Mutating a nanobody against a DUF3127 domain-containing protein

The target, a DUF3127 domain-containing protein from the PVC group: MAAIYEYTGVVEKVLQLQTFASGFTKRDVVMTDDVGAESKWPNHIAFTFKKDAASMLDTVREGQRAKIRFAIDGREWTNPQGQVKYFTDLTGLKIEVLNADGSSTEPVPAPAEPDFPEDAGAIDDMPF

The starting nanobody: EVQLVESGGGLVQPGGSLRLSCTTSTSIRRFLLVGWYRQAPGKQRELVASIDSDGDTGYADSMKGRFTISRDNARNTVFLEMNNLTTEDTAVYYCNAYEYISAGNAEEYWGQGTQVTVSS

Computed backbone of the complex, before any changes:
């Protein structure tokens, strides 16, 4: 059983659904750094949502902050000449949008510390 | 639907040259490997040359450096330059490609073929 990892970042691009002759479907989302303009070399990481999981991206939009749970799928492919190449997919299992639609940290009117780092408050988990 | 369209075949004299083209209907960057096979009458289809997404090339041993495969990503096209042709090169040449699906999985496509005839 593959380990499950998490990545938090900003949705850079949601690619079109790909349908193959075999009937297999997938959809990629490209994520970039949550650190904004501070990064000199931002990540551009494709996560692949396969088959029924592809529909989880239907409500995901560019610019949203999101958390992806994913597995790392690494396999070899042998071409017809017998040469082996190794390929890695980041297979999306779940995506949660973290801005105003459901993960609101609705301000409590009570005093807040003016100088605290952003914190994951109450978690409103929207499964896809 | 992925389509592979070959062109550039025809009649050529021994010692001559031809350049075959295979144009993909989708971005060529989606393919792990694009290559050329040929089939002469009464013979089995055999690999001629291939080029992968990194630009690494492979050739069947019998081609002896007479053939060169290359790709042009902007035009979604793979070329086979064939030099010093002999009558033994007479065959239908087929474009073949493997589209990346997922880690360890690819989908294979074939073109309809283009005839190359080497005759005086």
């Amino acid at each position: 059983m593959a380990a499950i990892y998490e990545y938090t970042g900003v949705v850079e691009k949601v690619l079109q659904l790909q349908t193959f002759a075999s009937g297999f479907t997938k959809r990629d989302v490209v994520m970039t750094d949550d650190v904004g303009a501070e990064s000199k070399w931002p990540n551009h990481i494709a996560f692949t949502f396969k088959k029924d999981a592809a529909s989880m991206l239907d409500t995901v939009r560019e610019g949203q902050r999101a958390k992806i749970r994913f597995a790392i799928d690494g396999r070899e492919w042998t071409n017809p000449q017998g040469q082996v190449k190794y390929f890695t997919d980041l297979t999306g299992l779940k995506i949660e949008v973290l801005n105003a639609d459901g993960s609101s940290t609705e301000p409590v009117p009570a005093p807040a510390e003016p100088d605290f780092p952003e914190d994951a408050g109450a978690i409103d988990d929207m499964p896809f | 639907e992925v389509q592979l369209v070959e062109s550039g075949g025809g009649l050529v004299q021994p010692g001559g040259s031809l350049r075959l083209s295979c144009t993909t209907s989708t971005s060529i960057r989606r393919f792990l490997l694009v290559g050329w096979y040929r089939q002469a009458p009464g013979k089995q289809r055999e690999l001629v040359a291939s080029i992968d997404s990194d630009g690494d090339t492979g050739y069947a041993d019998s081609m002896k450096g007479r053939f060169t495969i290359s790709r042009d990503n902007a035009r979604n096209t793979v070329f086979l330059e064939m030099n010093n042709l002999t009558t033994e090169d007479t065959a239908v040449y087929y474009c073949n490609a493997y589209e990346y699906i997922s880690a360890g999985n690819a989908e294979e496509y074939w073109g309809q073929g283009t005839q190359v005839t080497v005759s005086s």

The site lay mainly on the target's strands and adjoining loops. Nanobody CDR3 reached across target F20, F24, F87 and D89, CDR1 rested on target W77, and CDR2 paired acidic side chains with target K85. Residues are numbered sequentially along each chain, not by an antibody scheme, and all mutations are in the nanobody. Every structure and outcome here was predicted, and none was measured.

1. As far as binding the target went, E107->Y was predicted to be highly detrimental. In CDR3, E107 had lain against target A21 and S22 and hydrogen-bonded to their backbone. The variant could not be placed reliably, perhaps because tyrosine cannot replace a carboxylate at this loop. The starting design remained the running best.

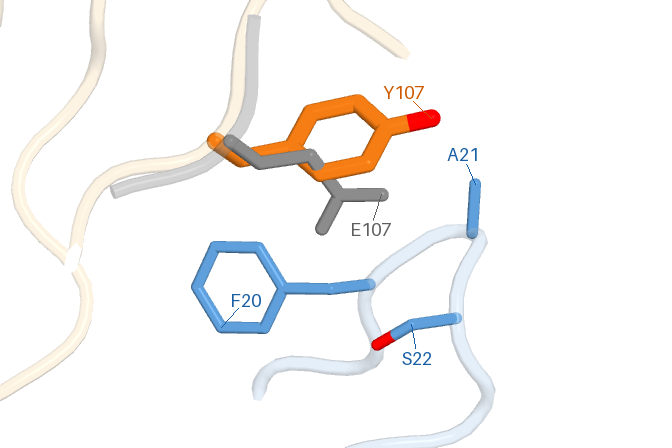
E107->Y is shown beside target F20, A21 and S22, with the old side chain gray, the new one orange and target residues blue. Dashes in these pictures mark polar contacts in a single prediction; the discussion ignores those that don't recur across predictions.

2. According to the prediction, E99->Y + Y100->I made the nanobody worse at holding the target. These CDR3 positions had packed on target F20 and F87 respectively, and Y100 had hydrogen-bonded to target D89. Isoleucine cannot make that bond, but no dependable pose emerged and either mutation could have been responsible. Both were dropped.

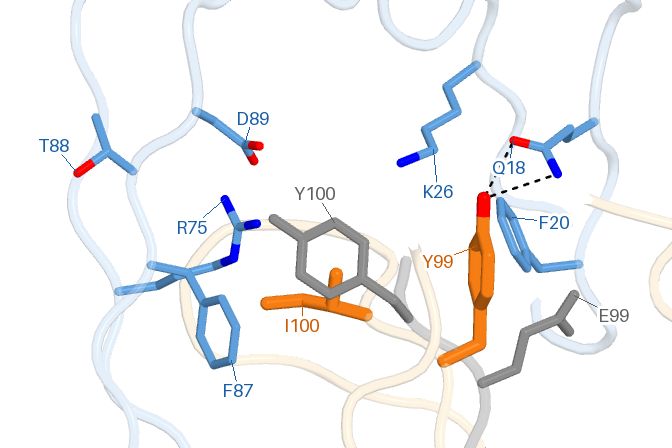
E99->Y + Y100->I is shown with target residues including F20, F87 and D89.

3. The Y100->R variant was expected to bind the target far better. Arginine kept the packing on target F87, replaced the hydrogen bond to target D89 with a salt bridge, and added a hydrogen bond to the backbone of target T88. Its long stem and charged tip probably suited an aromatic ring next to an acid. This became the running best.

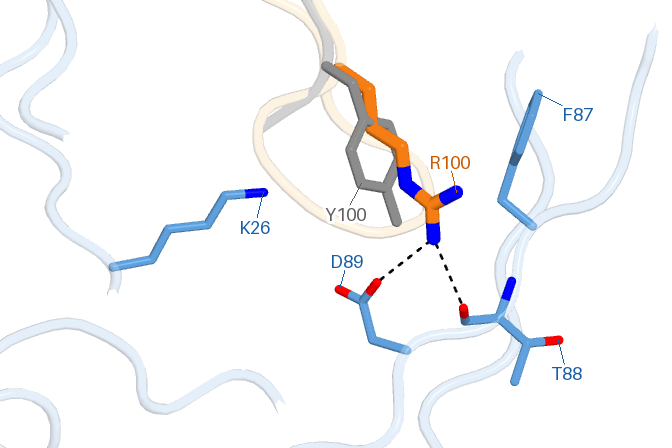
Y100->R is shown with target K26, F87, T88 and D89.

4. Upon I101->V + A106->P, the modelled complex formed much less readily. Both CDR3 positions kept their hydrophobic partners and reached target P127 and F128 respectively, but the pose shifted. Despite new hydrogen bonds elsewhere, position 101 lost its backbone bond to target K26, and nanobody D54 and D56 lost their salt bridges to target K85. Proline may have distorted the loop, although it was not tested alone. The pair was discarded.

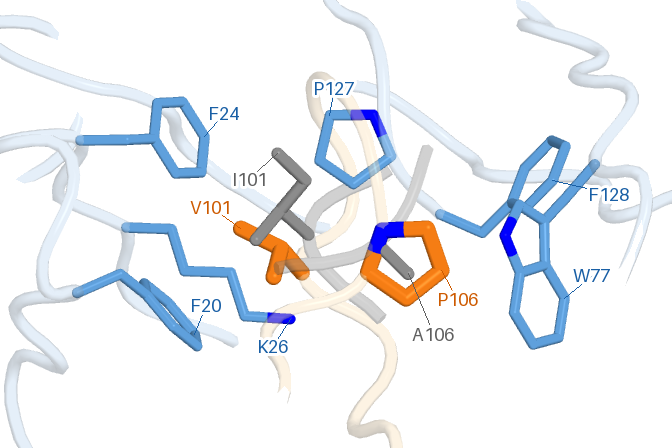
I101->V + A106->P is shown with target F20, F24, K26, W77, P127 and F128.

5. For target binding, E99->Y + I101->Y was computed to be very detrimental. Both original residues had packed on target F20, and I101 also met target F24 and K26. Two added rings may have crowded this patch, but the lack of a trustworthy pose left that uncertain. The running best was unchanged.

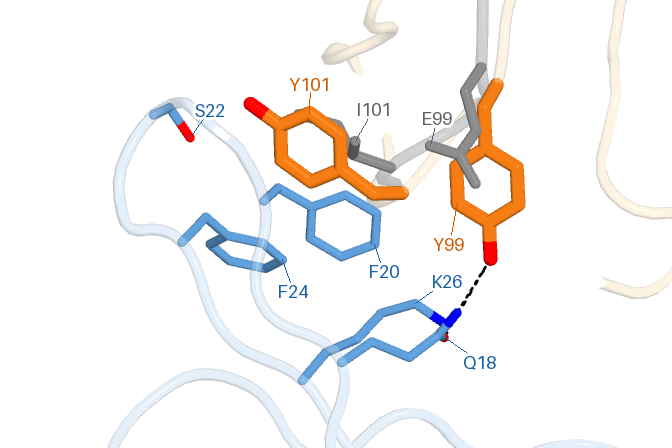
E99->Y + I101->Y is shown with target Q18, F20, S22, F24 and K26.

6. The prediction was that D52->W + E99->L made the nanobody better at holding the target. In CDR2, tryptophan traded a salt bridge to target K85 for broad packing on target W77, N79, Q83 and K85. L99 retained the contact with target F20, offering the ring a nonpolar neighbor. Nanobody D54 and D56 now packed on K85, and R30 hydrogen-bonded to target Q18. Either mutation could have helped, and both entered the running best.

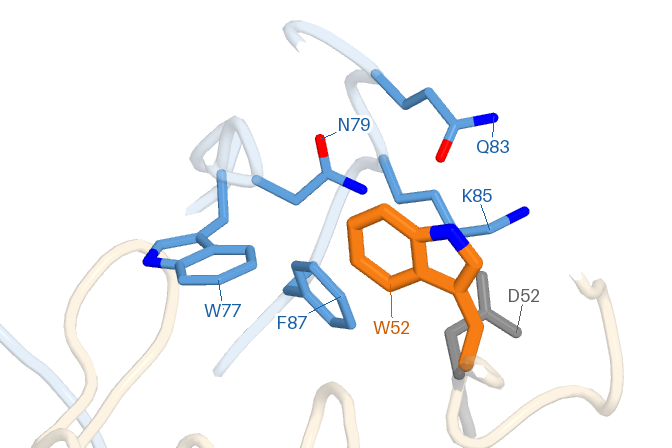
D52->W is shown with target W77, N79, Q83, K85 and F87, with the old nanobody laid onto the new pose.

7. The R30->K + S50->I variant probably bound far worse, by prediction. R30 in CDR1 had hydrogen-bonded to target Q18 and made a backbone bond with target D125, while S50 in CDR2 only grazed target Q81. Lysine offers fewer bonding directions than arginine, and isoleucine adds bulk, but without a credible pose neither explanation could be preferred. Neither mutation was kept.

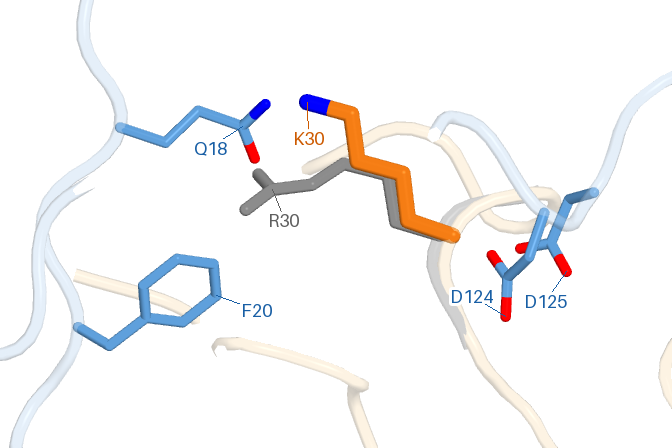
R30->K is shown with target Q18, F20, D124 and D125, with the variant laid onto the earlier design's pose.

8. With I101->L + G104->A, the complex was predicted to form far less readily. Leucine preserved the contacts with target F20, F24 and K26, and alanine packed on target R75, which glycine had only brushed. Other contacts rearranged: some appeared, but nanobody L33 and Y98 left target W77, and Y37 lost its bond to target Q81. CDR3 may have needed glycine's flexibility, though the mutations were not separated. The running best stood.

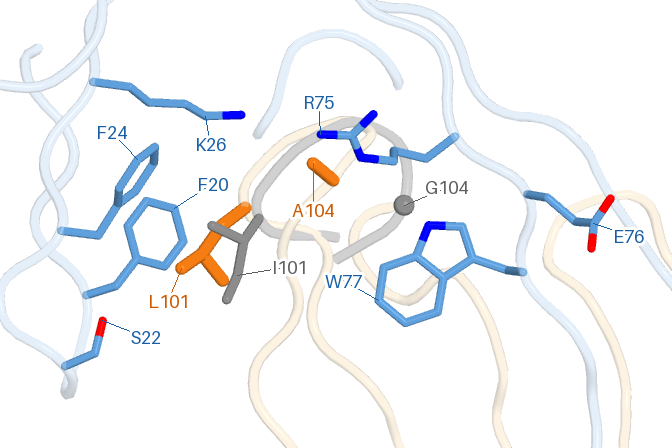
I101->L + G104->A is shown with target residues including F20, F24, R75 and W77.

9. As far as predicted binding went, R100->Y + I101->V was beneficial. Tyrosine gave up the salt bridge and the bond to target T88, but hydrogen-bonded to target D89 and packed on target F87 and F128. Valine kept isoleucine's contacts. Since arginine had outperformed tyrosine in variant 3, the preference at 100 may have depended on its surroundings, or valine may have supplied the gain. This became the running best.

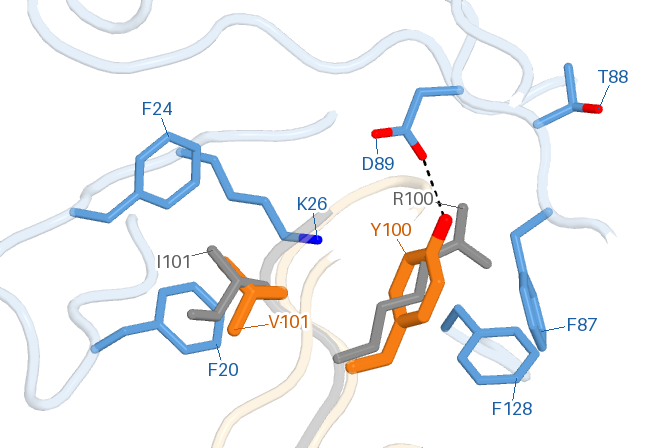
R100->Y + I101->V is shown with target residues including F20, F24, F87, D89 and F128.

10. According to the prediction, Y98->Q + Y100->T left the nanobody much worse at holding the target. In CDR3, Y98 had packed on target W77 and P80, and Y100 on target F87 and F128. Smaller polar side chains presumably could not cover these ring surfaces, and no convincing pose was found. The variant was set aside.

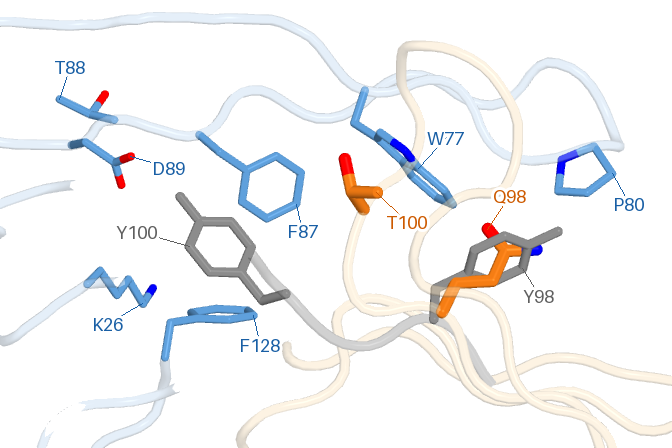
Y98->Q + Y100->T is shown with target residues including W77, P80, F87 and F128, with the variant laid onto the earlier design's pose.

11. The D54->T + N105->L variant was expected to bind far worse. Neutral threonine in CDR2 lost the salt bridge to target K85 and scarcely reached it, while nanobody W52 lost contact with target Q83. CDR3 position 105 only skimmed target W77 before and after. The missing charge pair was the likelier cause, though not isolated. Neither mutation was carried forward.

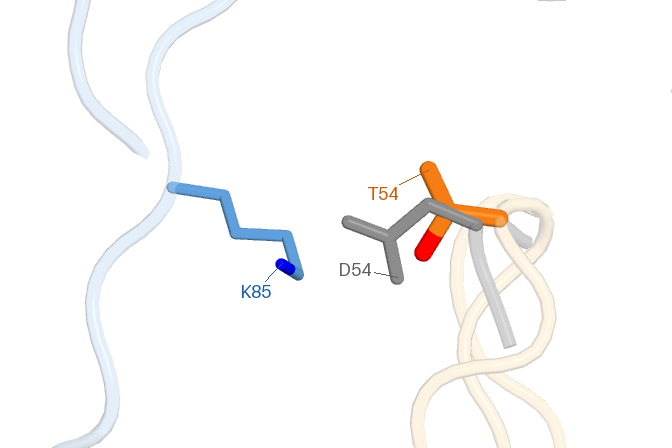
D54->T is shown beside target K85.

12. Upon A103->K, the computed complex formed much less readily. This CDR3 alanine had nestled among target R75, F87, T88 and D89, with a backbone hydrogen bond to D89. Lysine held no lasting contact, and nanobody Y100 came off F87, although S102 gained packing on target F24. The space was probably too tight for lysine, even with an acid nearby. Alanine was retained.

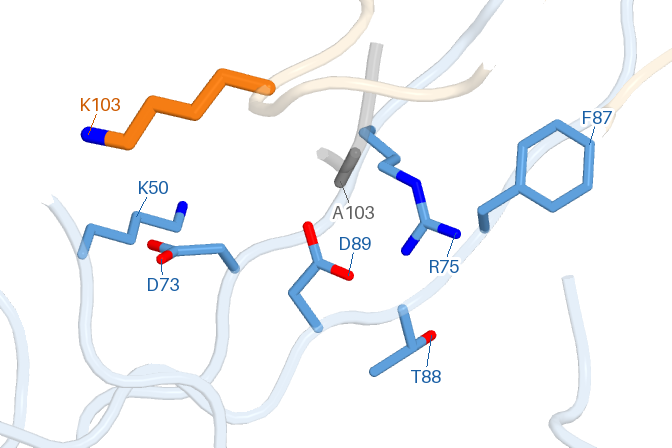
A103->K is shown with target K50, D73, R75, F87, T88 and D89.

13. In the model, V101->W + A103->L was severely detrimental to binding. The mutations enlarged two closely fitted residues, one against target F20 and F24, the other against target R75 and D89. The pose was left unresolved, but crowding would agree with variants 5 and 12. The running best did not change.

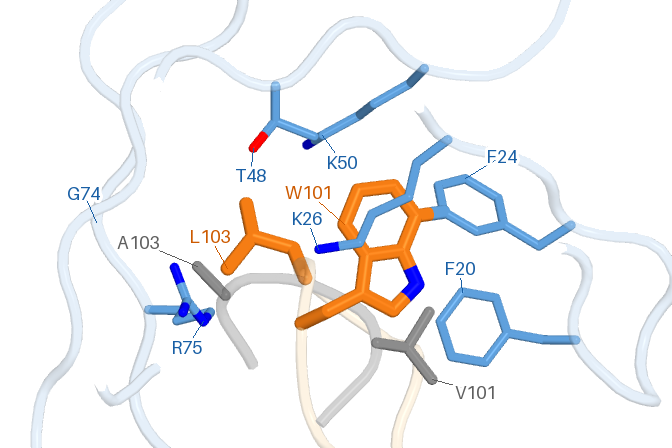
V101->W + A103->L is shown with target residues including F20, F24, K26 and R75.

14. By prediction, Y98->F made the nanobody about as good at holding the target as before. Phenylalanine packed on target W77 and P80 just as tyrosine had, suggesting that the ring did the work and the hydroxyl mattered little. The running best kept tyrosine.

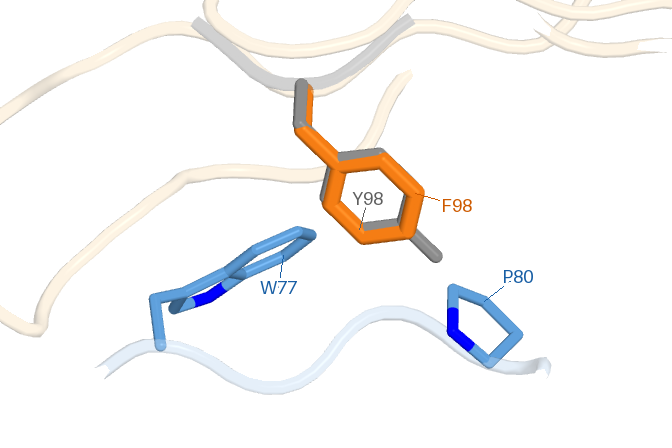
Y98->F is shown with target W77 and P80.

15. The L32->N variant was predicted to bind far worse. In CDR1, leucine had packed on target W77, F87 and F128, whereas asparagine reached only F87. Nanobody W52 gained a hydrogen bond to target Q83, but Y98 and A103 lost some packing. A polar amide was probably a poor filler for this aromatic cluster, and leucine stayed.

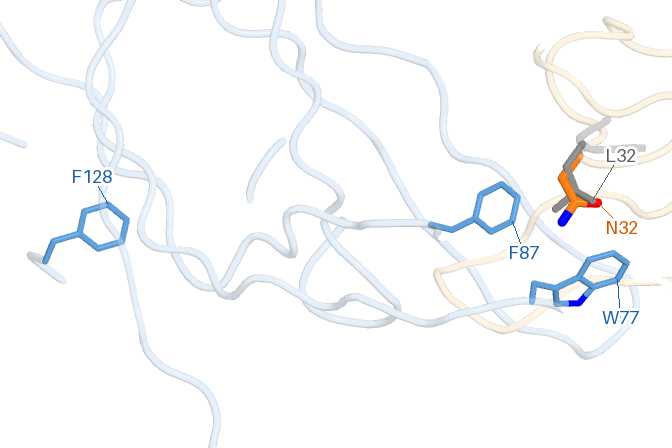
L32->N is shown with target W77, F87 and F128.

The best design overall was variant 9, which differed from the start by D52->W + E99->L + I101->V. It had a confidently modelled interface and was predicted to bind far better than the starting nanobody.

Its sequence: EVQLVESGGGLVQPGGSLRLSCTTSTSIRRFLLVGWYRQAPGKQRELVASIWSDGDTGYADSMKGRFTISRDNARNTVFLEMNNLTTEDTAVYYCNAYLYVSAGNAEEYWGQGTQVTVSS

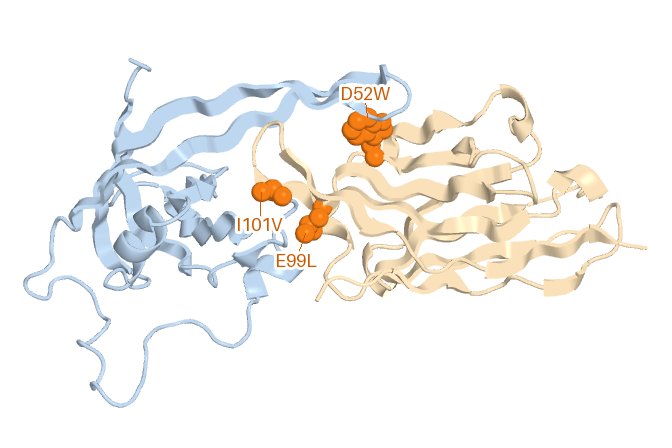
The final complex is shown with the target pale blue, the nanobody pale orange and side chains that differ from the start as orange spheres.

The predictions favored nonpolar cover for the target's aromatic residues. Nanobody L32, W52 and an aromatic ring at 98 surrounded target W77, while L99 and a compact, branched V101 met the patch formed by target F20 and F24. Position 100 suited a side chain that could both pack on target F87 and bond to target D89: arginine in one setting, tyrosine in another.

They also favored keeping the polar anchors: nanobody D54 and D56 at target K85, E107 at target A21 and S22, R30 at target Q18, and the backbone bonds from nanobody 101 and 103 to target K26 and D89. The clearest changes to avoid were a long side chain at 103, a polar one at 32 and tyrosine at 107. Large rings at 101, tyrosine at 99, short side chains at 100, loss of the charge at 54 and stiffening at 104 or 106 were also disfavored, although only in combination with other mutations.